Client: The target is a bacterial metal-binding protein: MLHRRAVLALGLLALAPRRAWAAAPDIDVYSDPSCGCCGAWVRHLEANGFRVRTHDLAADALAALKRARGITDALASCHTALVGGYVVEGHVPAADIRRLIAENAPARGLTVPGMPGGSPGMEGAPRERFDVLLIDLRGGTRPYATY

The starting design is a 94-residue minibinder: SLKELFSKNQMMIKKALSFLLDQSRRDPSWKKLFLAFYRFYKRARNGILTLRDIRRIKRKIRRKARKDKKHRRRLRRILRKLDRFEREYKRVIQ

Here is the predicted structure of the unmutated complex.
């Protein structure tokens, strides 16, 4: 006789919000208007379920955004994105962005420094291994994923 | 220092690299120039760029600008920025 009440309780838990990708997350991508590599990365994000809003910034404004989010020259890439309270710098694979958001990890965000060949949006360059780095709340970095 | 030189110029270099990548996706005749510029970029970022590297990439861009009327203005603009970069490089290595 316990099973009917237990089933109703489990049904209510199944209705609780999940951090799954039920709705497409918004991501704001900031780049210099003459930067061509952003388009390929944006298409990669869209193919992976993101809704992308693009913003042109003059070079000085883009540099200021990077500084405000703790993106040093060593960590910097061509474009900077904001999603879910995180900064995402450069050619970060969409899967790693999704994973970070789902984990809700305490961090500033992710970076792929430079423009490594074979990273999303850089498929025409010679393939090289690259790390996705997590930028912690203190501005330190550690490997988050390796390709 | 060469580190400061790259930092100051990295956005110009990345923008040129992005343009060349786009062209190489659309037209295979751009692939060699793109790959040469990618090598130039990697050497600049890693602090091992030489004056020969700068002169070589300028020659390749100049050659492409003579052949390609559609993008000649953009390529000449990149050349002018690389001329400035070369002058800055020479000052750094003195």
């Amino acid at each position: 006789m316990l099973h009917r009440r237990a089933v109703l309780a489990l049904g209510l838990l199944a209705l609780a919000p999940r951090r799954a990708w039920a709705a497409a997350p918004d991501i704001d991508v900031y780049s210099d208007p003459s930067c061509g590599c952003c388009g390929a990365w944006v298409r990669h994000l869209e193919a992976n379920g993101f809704r992308v809003r693009t913003h042109d910034l003059a070079a000085d404004a883009l540099a200021a955004l990077k500084r405000a989010r703790g993106i040093t020259d060593a960590l910097a890439s061509c474009h900077t994105a904001l999603v879910g309270g995180y900064v995402v710098e450069g050619h970060v694979p969409a899967a790693d962005i999704r994973r970070l958001i789902a984990e809700n990890a305490p961090a500033r965000g992710l970076t792929v420094p430079g423009m490594p060949g074979g990273s999303p949006g850089m498929e025409g360059a010679p393939r090289e291994r690259f790390d996705v780095l997590l930028i912690d709340l203190r501005g330190g970095t550690r490997p988050y994923a390796t390709y | 220092s060469l580190k400061e030189l790259f930092s100051k110029n990295q956005m110009m270099i990345k923008k040129a690299l992005s343009f060349l990548l786009d062209q190489s996706r659309r037209d295979p005749s751009w692939k060699k120039l793109f790959l040469a510029f990618y090598r130039f970029y990697k050497r600049a970022r890693n602090g091992i760029l030489t004056l020969r590297d700068i002169r070589r990439i300028k020659r390749k861009i100049r050659r492409k600008a003579r052949k390609d009327k559609k993008h000649r203005r953009r390529l000449r603009r990149i050349l002018r920025k690389l001329d400035r970069f070369e002058r800055e490089y020479k000052r750094v290595i003195q």

Where do they meet?

Consultant: Binder helix 1 lies along target D32, G36, C37, D73, A76, M115 and M122, while helix 2 follows the target loop from M115 to E128. All structures and outcomes here are computed predictions, with nothing measured in a lab.

Client: Would the R25→K mutant, in helix 1, bind less well than the starting design?

Consultant: No, it is predicted to bind about as well. Arginine hydrogen-bonds to the target's G121 backbone and pairs with E123, but sits near positive R43. Lysine only grazes the target, so lost attraction and relieved repulsion may cancel. The start remains the running best.

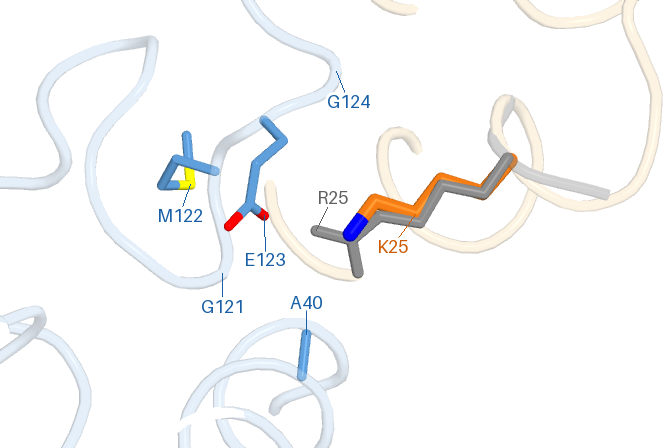
R25→K beside target A40 and G121 to G124, with the old side chain gray, the new one orange and target residues blue. Each close-up shows one of several predicted models, with close polar atoms joined by dashes; the text goes by what most predictions agree on, which may be fewer bonds.

Client: Would L21→F with R25→K, both in helix 1, be preferred over the running best?

Consultant: No, neither design is predicted to bind better. L21 rests on target M122, and phenylalanine also reaches C37, G124 and A125. Perhaps offsetting that, binder positions 25 and 42 lose their salt bridges and Y38 leaves target A125. Neither mutation is kept.

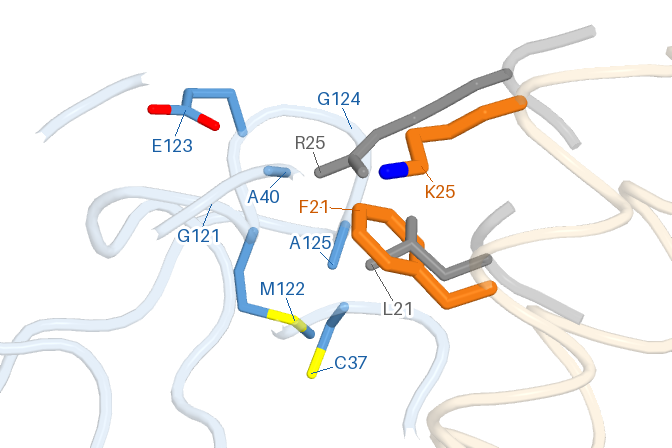
L21→F and R25→K with target C37, A40 and G121 to A125.

Client: Would R25→T, with R45→N in helix 2, hurt how the binder sticks?

Consultant: No, no real effect is expected. Threonine hydrogen-bonds to target R43 in place of arginine's contacts, and N45 gives up a faint touch on target P113 and G114. Elsewhere, binder M11 and K15 gain packing while S18 and L35 lose contacts. The running best stands.

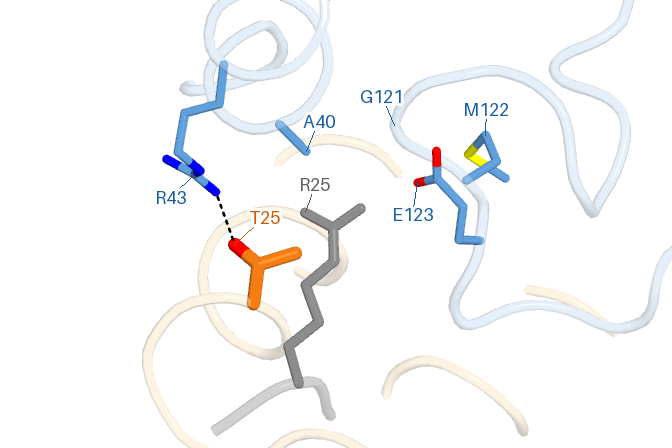
R25→T near target A40, R43 and G121 to E123.

Client: Does K15→R in helix 1, with Y38→I in helix 2, give tighter binding?

Consultant: No, predicted binding is far weaker. K15 forms a salt bridge with target D32, while Y38 lies against A125 and P126 and hydrogen-bonds to G117 and E128. The mutant cannot be placed reliably on the target, and neither mutation can be blamed alone.

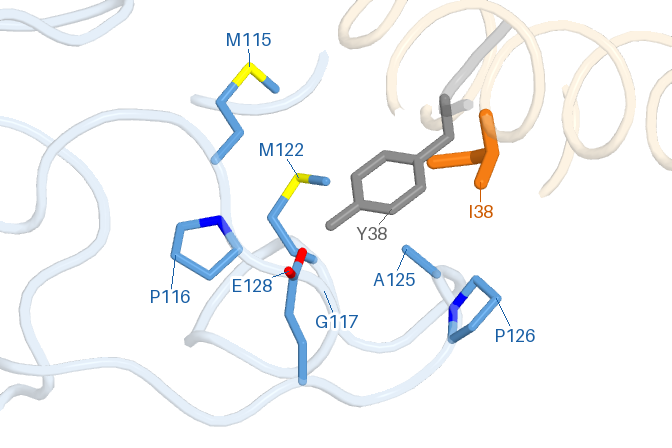
Y38→I with target G117, A125, P126 and E128.

Client: Would Y38→R with R45→A bind weaker or stronger?

Consultant: Much weaker, by the prediction, with no dependable bound structure. R45 hardly reaches the target, so losing the ring at 38 is the likelier cause, though this pair doesn't isolate it.

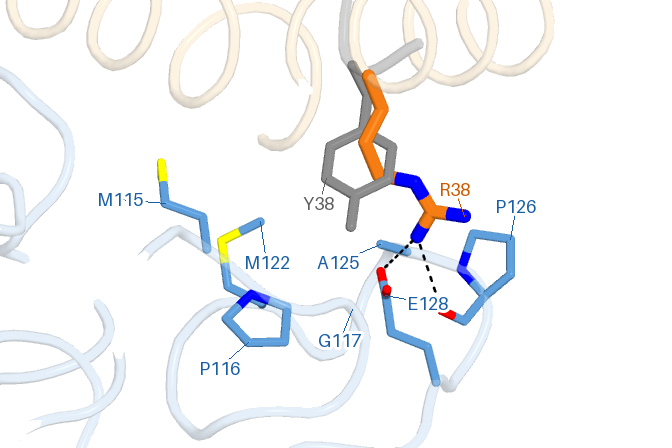
Y38→R with target G117, A125, P126 and E128.

Client: Would F34→D, in helix 2, bind less well than the running best?

Consultant: Yes, far less well in the prediction. F34 sits against target A125, and the mutant has no trustworthy placement. A charge may be costly against this small nonpolar patch. The start is still the running best.

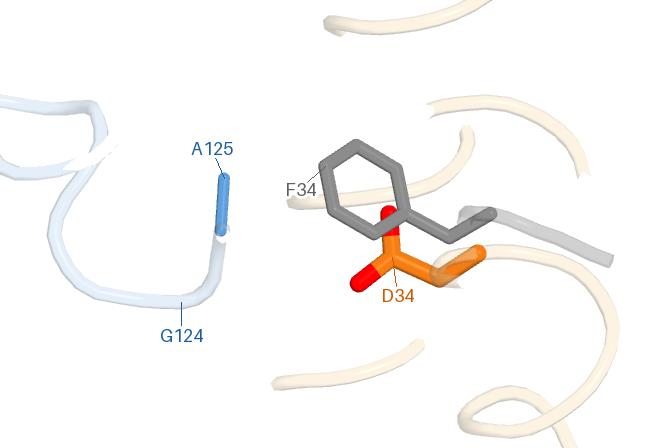
F34→D beside target G124 and A125.

Client: Would S7→A, in helix 1, be preferred for engaging the target?

Consultant: No, neither is expected to bind better. Alanine loses serine's hydrogen bond to target D73, which therefore seems dispensable. S7 stays.

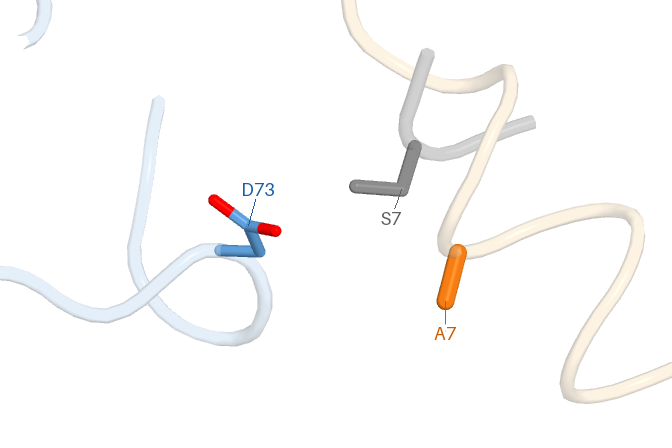
S7→A beside target D73.

Client: Would Y38→F hurt binding?

Consultant: No, it is predicted to help, and it joins the running best. The ring still covers target A125 and P126 and now packs against G117. The hydrogen bonds to G117 and E128 go, as does binder K42's salt bridge to E128. Those bonds may not repay the cost of stripping water from the hydroxyl, but the contacts don't fully explain the gain.

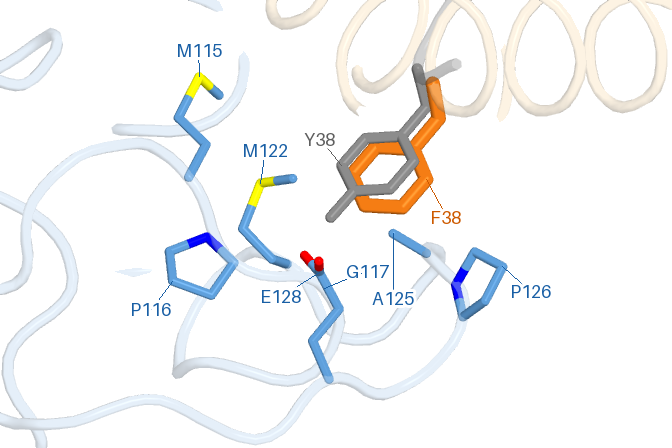
Y38→F with target G117, A125, P126 and E128.

Client: Does the D22→M mutant, in helix 1, bind more tightly than this new running best?

Consultant: No, about as tightly, as modelled. Either side chain rests on target G36, so methionine adds no evident contact. D22 stays.

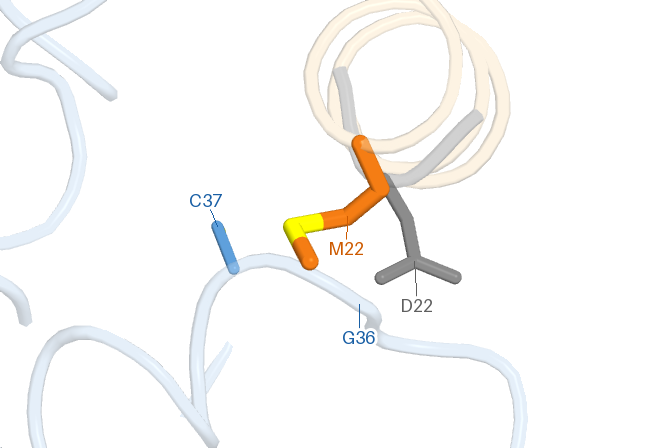
D22→M near target G36 and C37.

Client: Would R73→K, in helix 4, make binding weaker or stronger?

Consultant: Probably neither; the predictions are roughly equal. Neither residue makes lasting contact with the target, and the charge is unchanged. R73 stays.

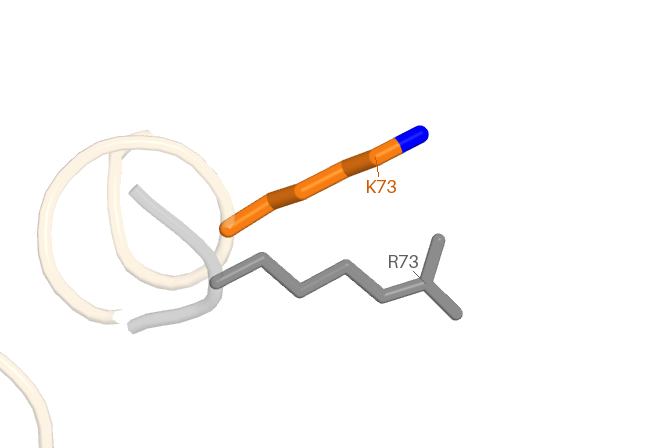
R73→K, with no target residue near enough to draw.

Client: Would F34→I with L35→F, in helix 2, bind less well?

Consultant: Yes, the prediction is worse. F34 lies against target G124 and A125, whereas isoleucine just skims G124. Position 35 keeps its contact with target P126. Binder L21 and F38 gain contacts, while Q10 and D22 lose theirs. Poorer packing at 34 or extra bulk at 35 could be responsible.

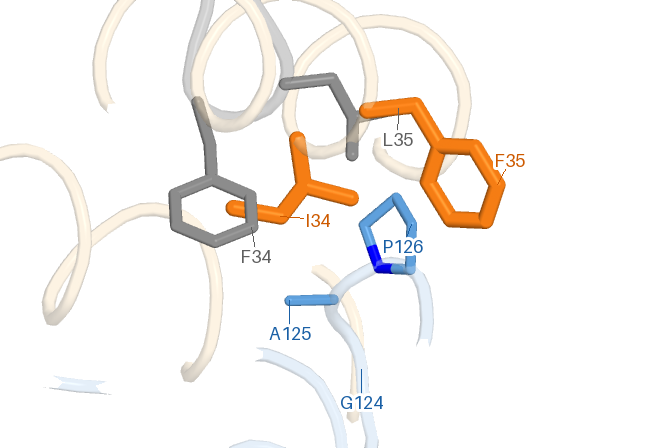
F34→I and L35→F with target G124, A125 and P126.

Client: Would L35→N be preferred over the running best?

Consultant: No, the running best is predicted to bind better, so L35 stays. Leucine packs against target P126, which asparagine scarcely reaches. Binder M11 gains a contact and D22 loses one. Proline's nonpolar ring plausibly prefers a hydrophobic partner.

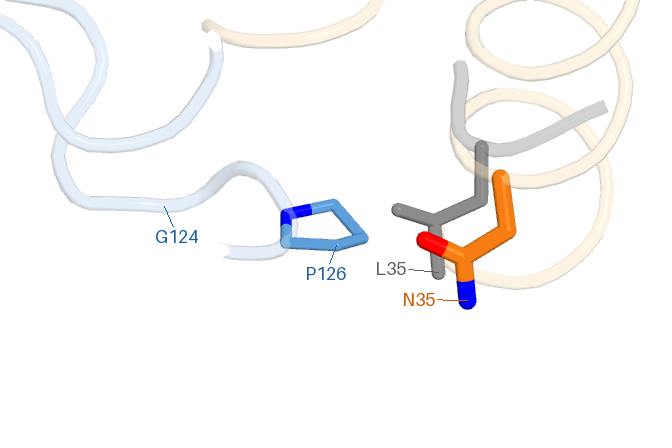
L35→N near target G124 and P126.

Client: Would K14→F with L21→G, in helix 1, hurt how the binder sticks?

Consultant: No, a large gain is predicted, and both enter the running best. K14 touches target G114 and M115 and hydrogen-bonds to the A76 backbone. Phenylalanine trades that bond for packing across A76, S77 and C78, while keeping G114 and M115. G21 leaves target M122, but binder L17 picks it up. Binder M11 gains target K66 and C78, and R45 loses a salt bridge to E128. The ring bridging two target loops is an appealing explanation, but neither mutation is seen alone.

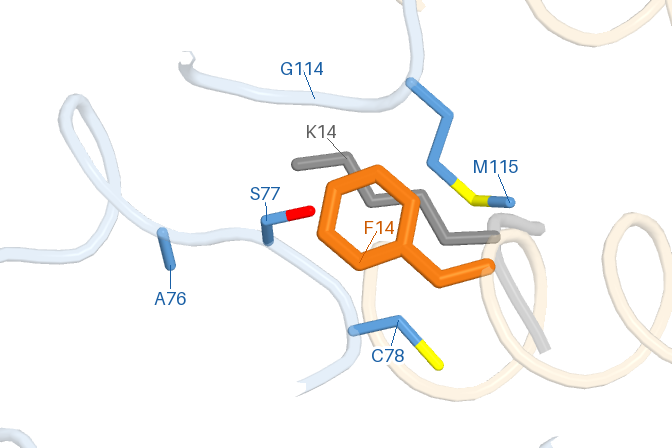
K14→F among target A76, S77, C78, G114 and M115.

Client: On that background, does the reversal F38→Y bind more tightly?

Consultant: No, predicted binding is about equal. Tyrosine keeps the ring's packing and restores hydrogen bonds to target G117 and E128, without clear benefit. Phenylalanine's earlier advantage apparently depends on its surroundings. F38 stays.

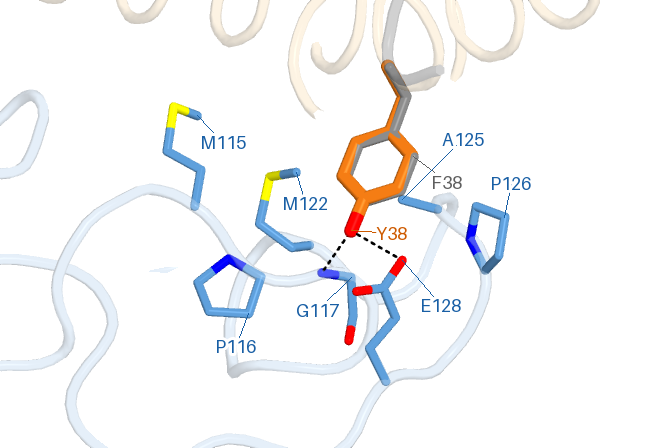
F38→Y with target G117, M122, A125, P126 and E128.

Client: Would F19→E, in helix 1, bind weaker or stronger?

Consultant: Probably neither, by the prediction. F19 has no consistent target contact, and glutamate only brushes target S34. Binder K15 gains contacts with S34, to no evident advantage. F19 stays.

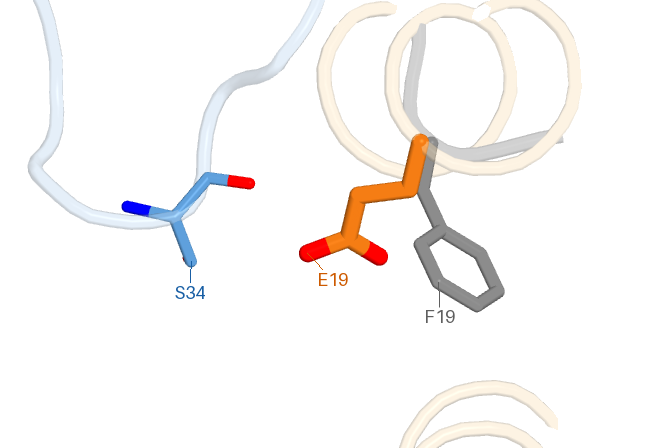
F19→E beside target S34.

Client: Would F34→Q bind less well than the running best?

Consultant: No, it is expected to bind about as well. Packing on target G124 and A125 fades to a light touch. Binder F14, L17 and R25 each lose a contact, and R45 regains its bridge to target E128. The ring seems unnecessary here, so aspartate's earlier cost may reflect its charge or the different background. F34 stays.

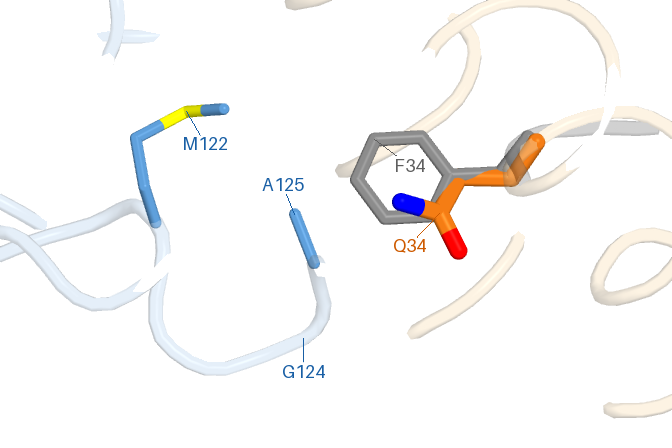
F34→Q near target M122, G124 and A125.

Client: Which design comes out best overall?

Consultant: The one carrying K14→F, L21→G and Y38→F, predicted to bind far better than the start: SLKELFSKNQMMIFKALSFLGDQSRRDPSWKKLFLAFFRFYKRARNGILTLRDIRRIKRKIRRKARKDKKHRRRLRRILRKLDRFEREYKRVIQ

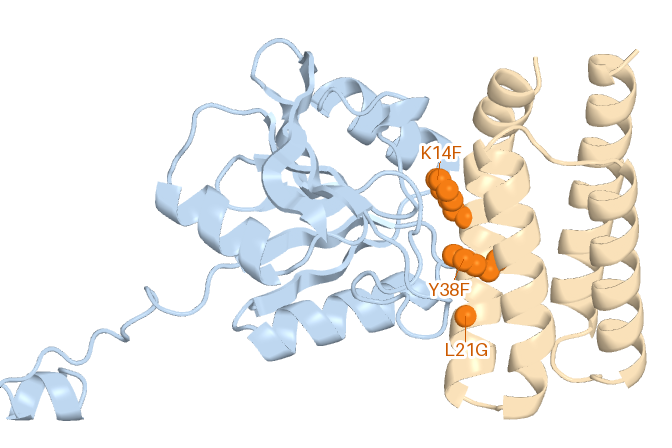
The final complex, with the target pale blue, the binder pale orange and side chains that differ from the start as orange spheres.

Client: What does this target want from a binder?

Consultant: The predictions favor nonpolar packing against its loops. On helix 1, that means F14 together with G21, the ring spanning target A76 to C78, G114 and M115. On helix 2, they favor an aromatic ring at 38, with phenylalanine at least matching tyrosine, leucine at 35 against target P126, and an uncharged residue such as phenylalanine or glutamine at 34. Binder M11, L17, S18 and Y41 also line the modelled interface, though their preferences are untested.

The substitutions at binder positions 7, 19, 22, 25 and 73 make little predicted difference. The predictions argue against aspartate at 34, asparagine at 35, I34 combined with F35, and the pairs that remove the ring at 38.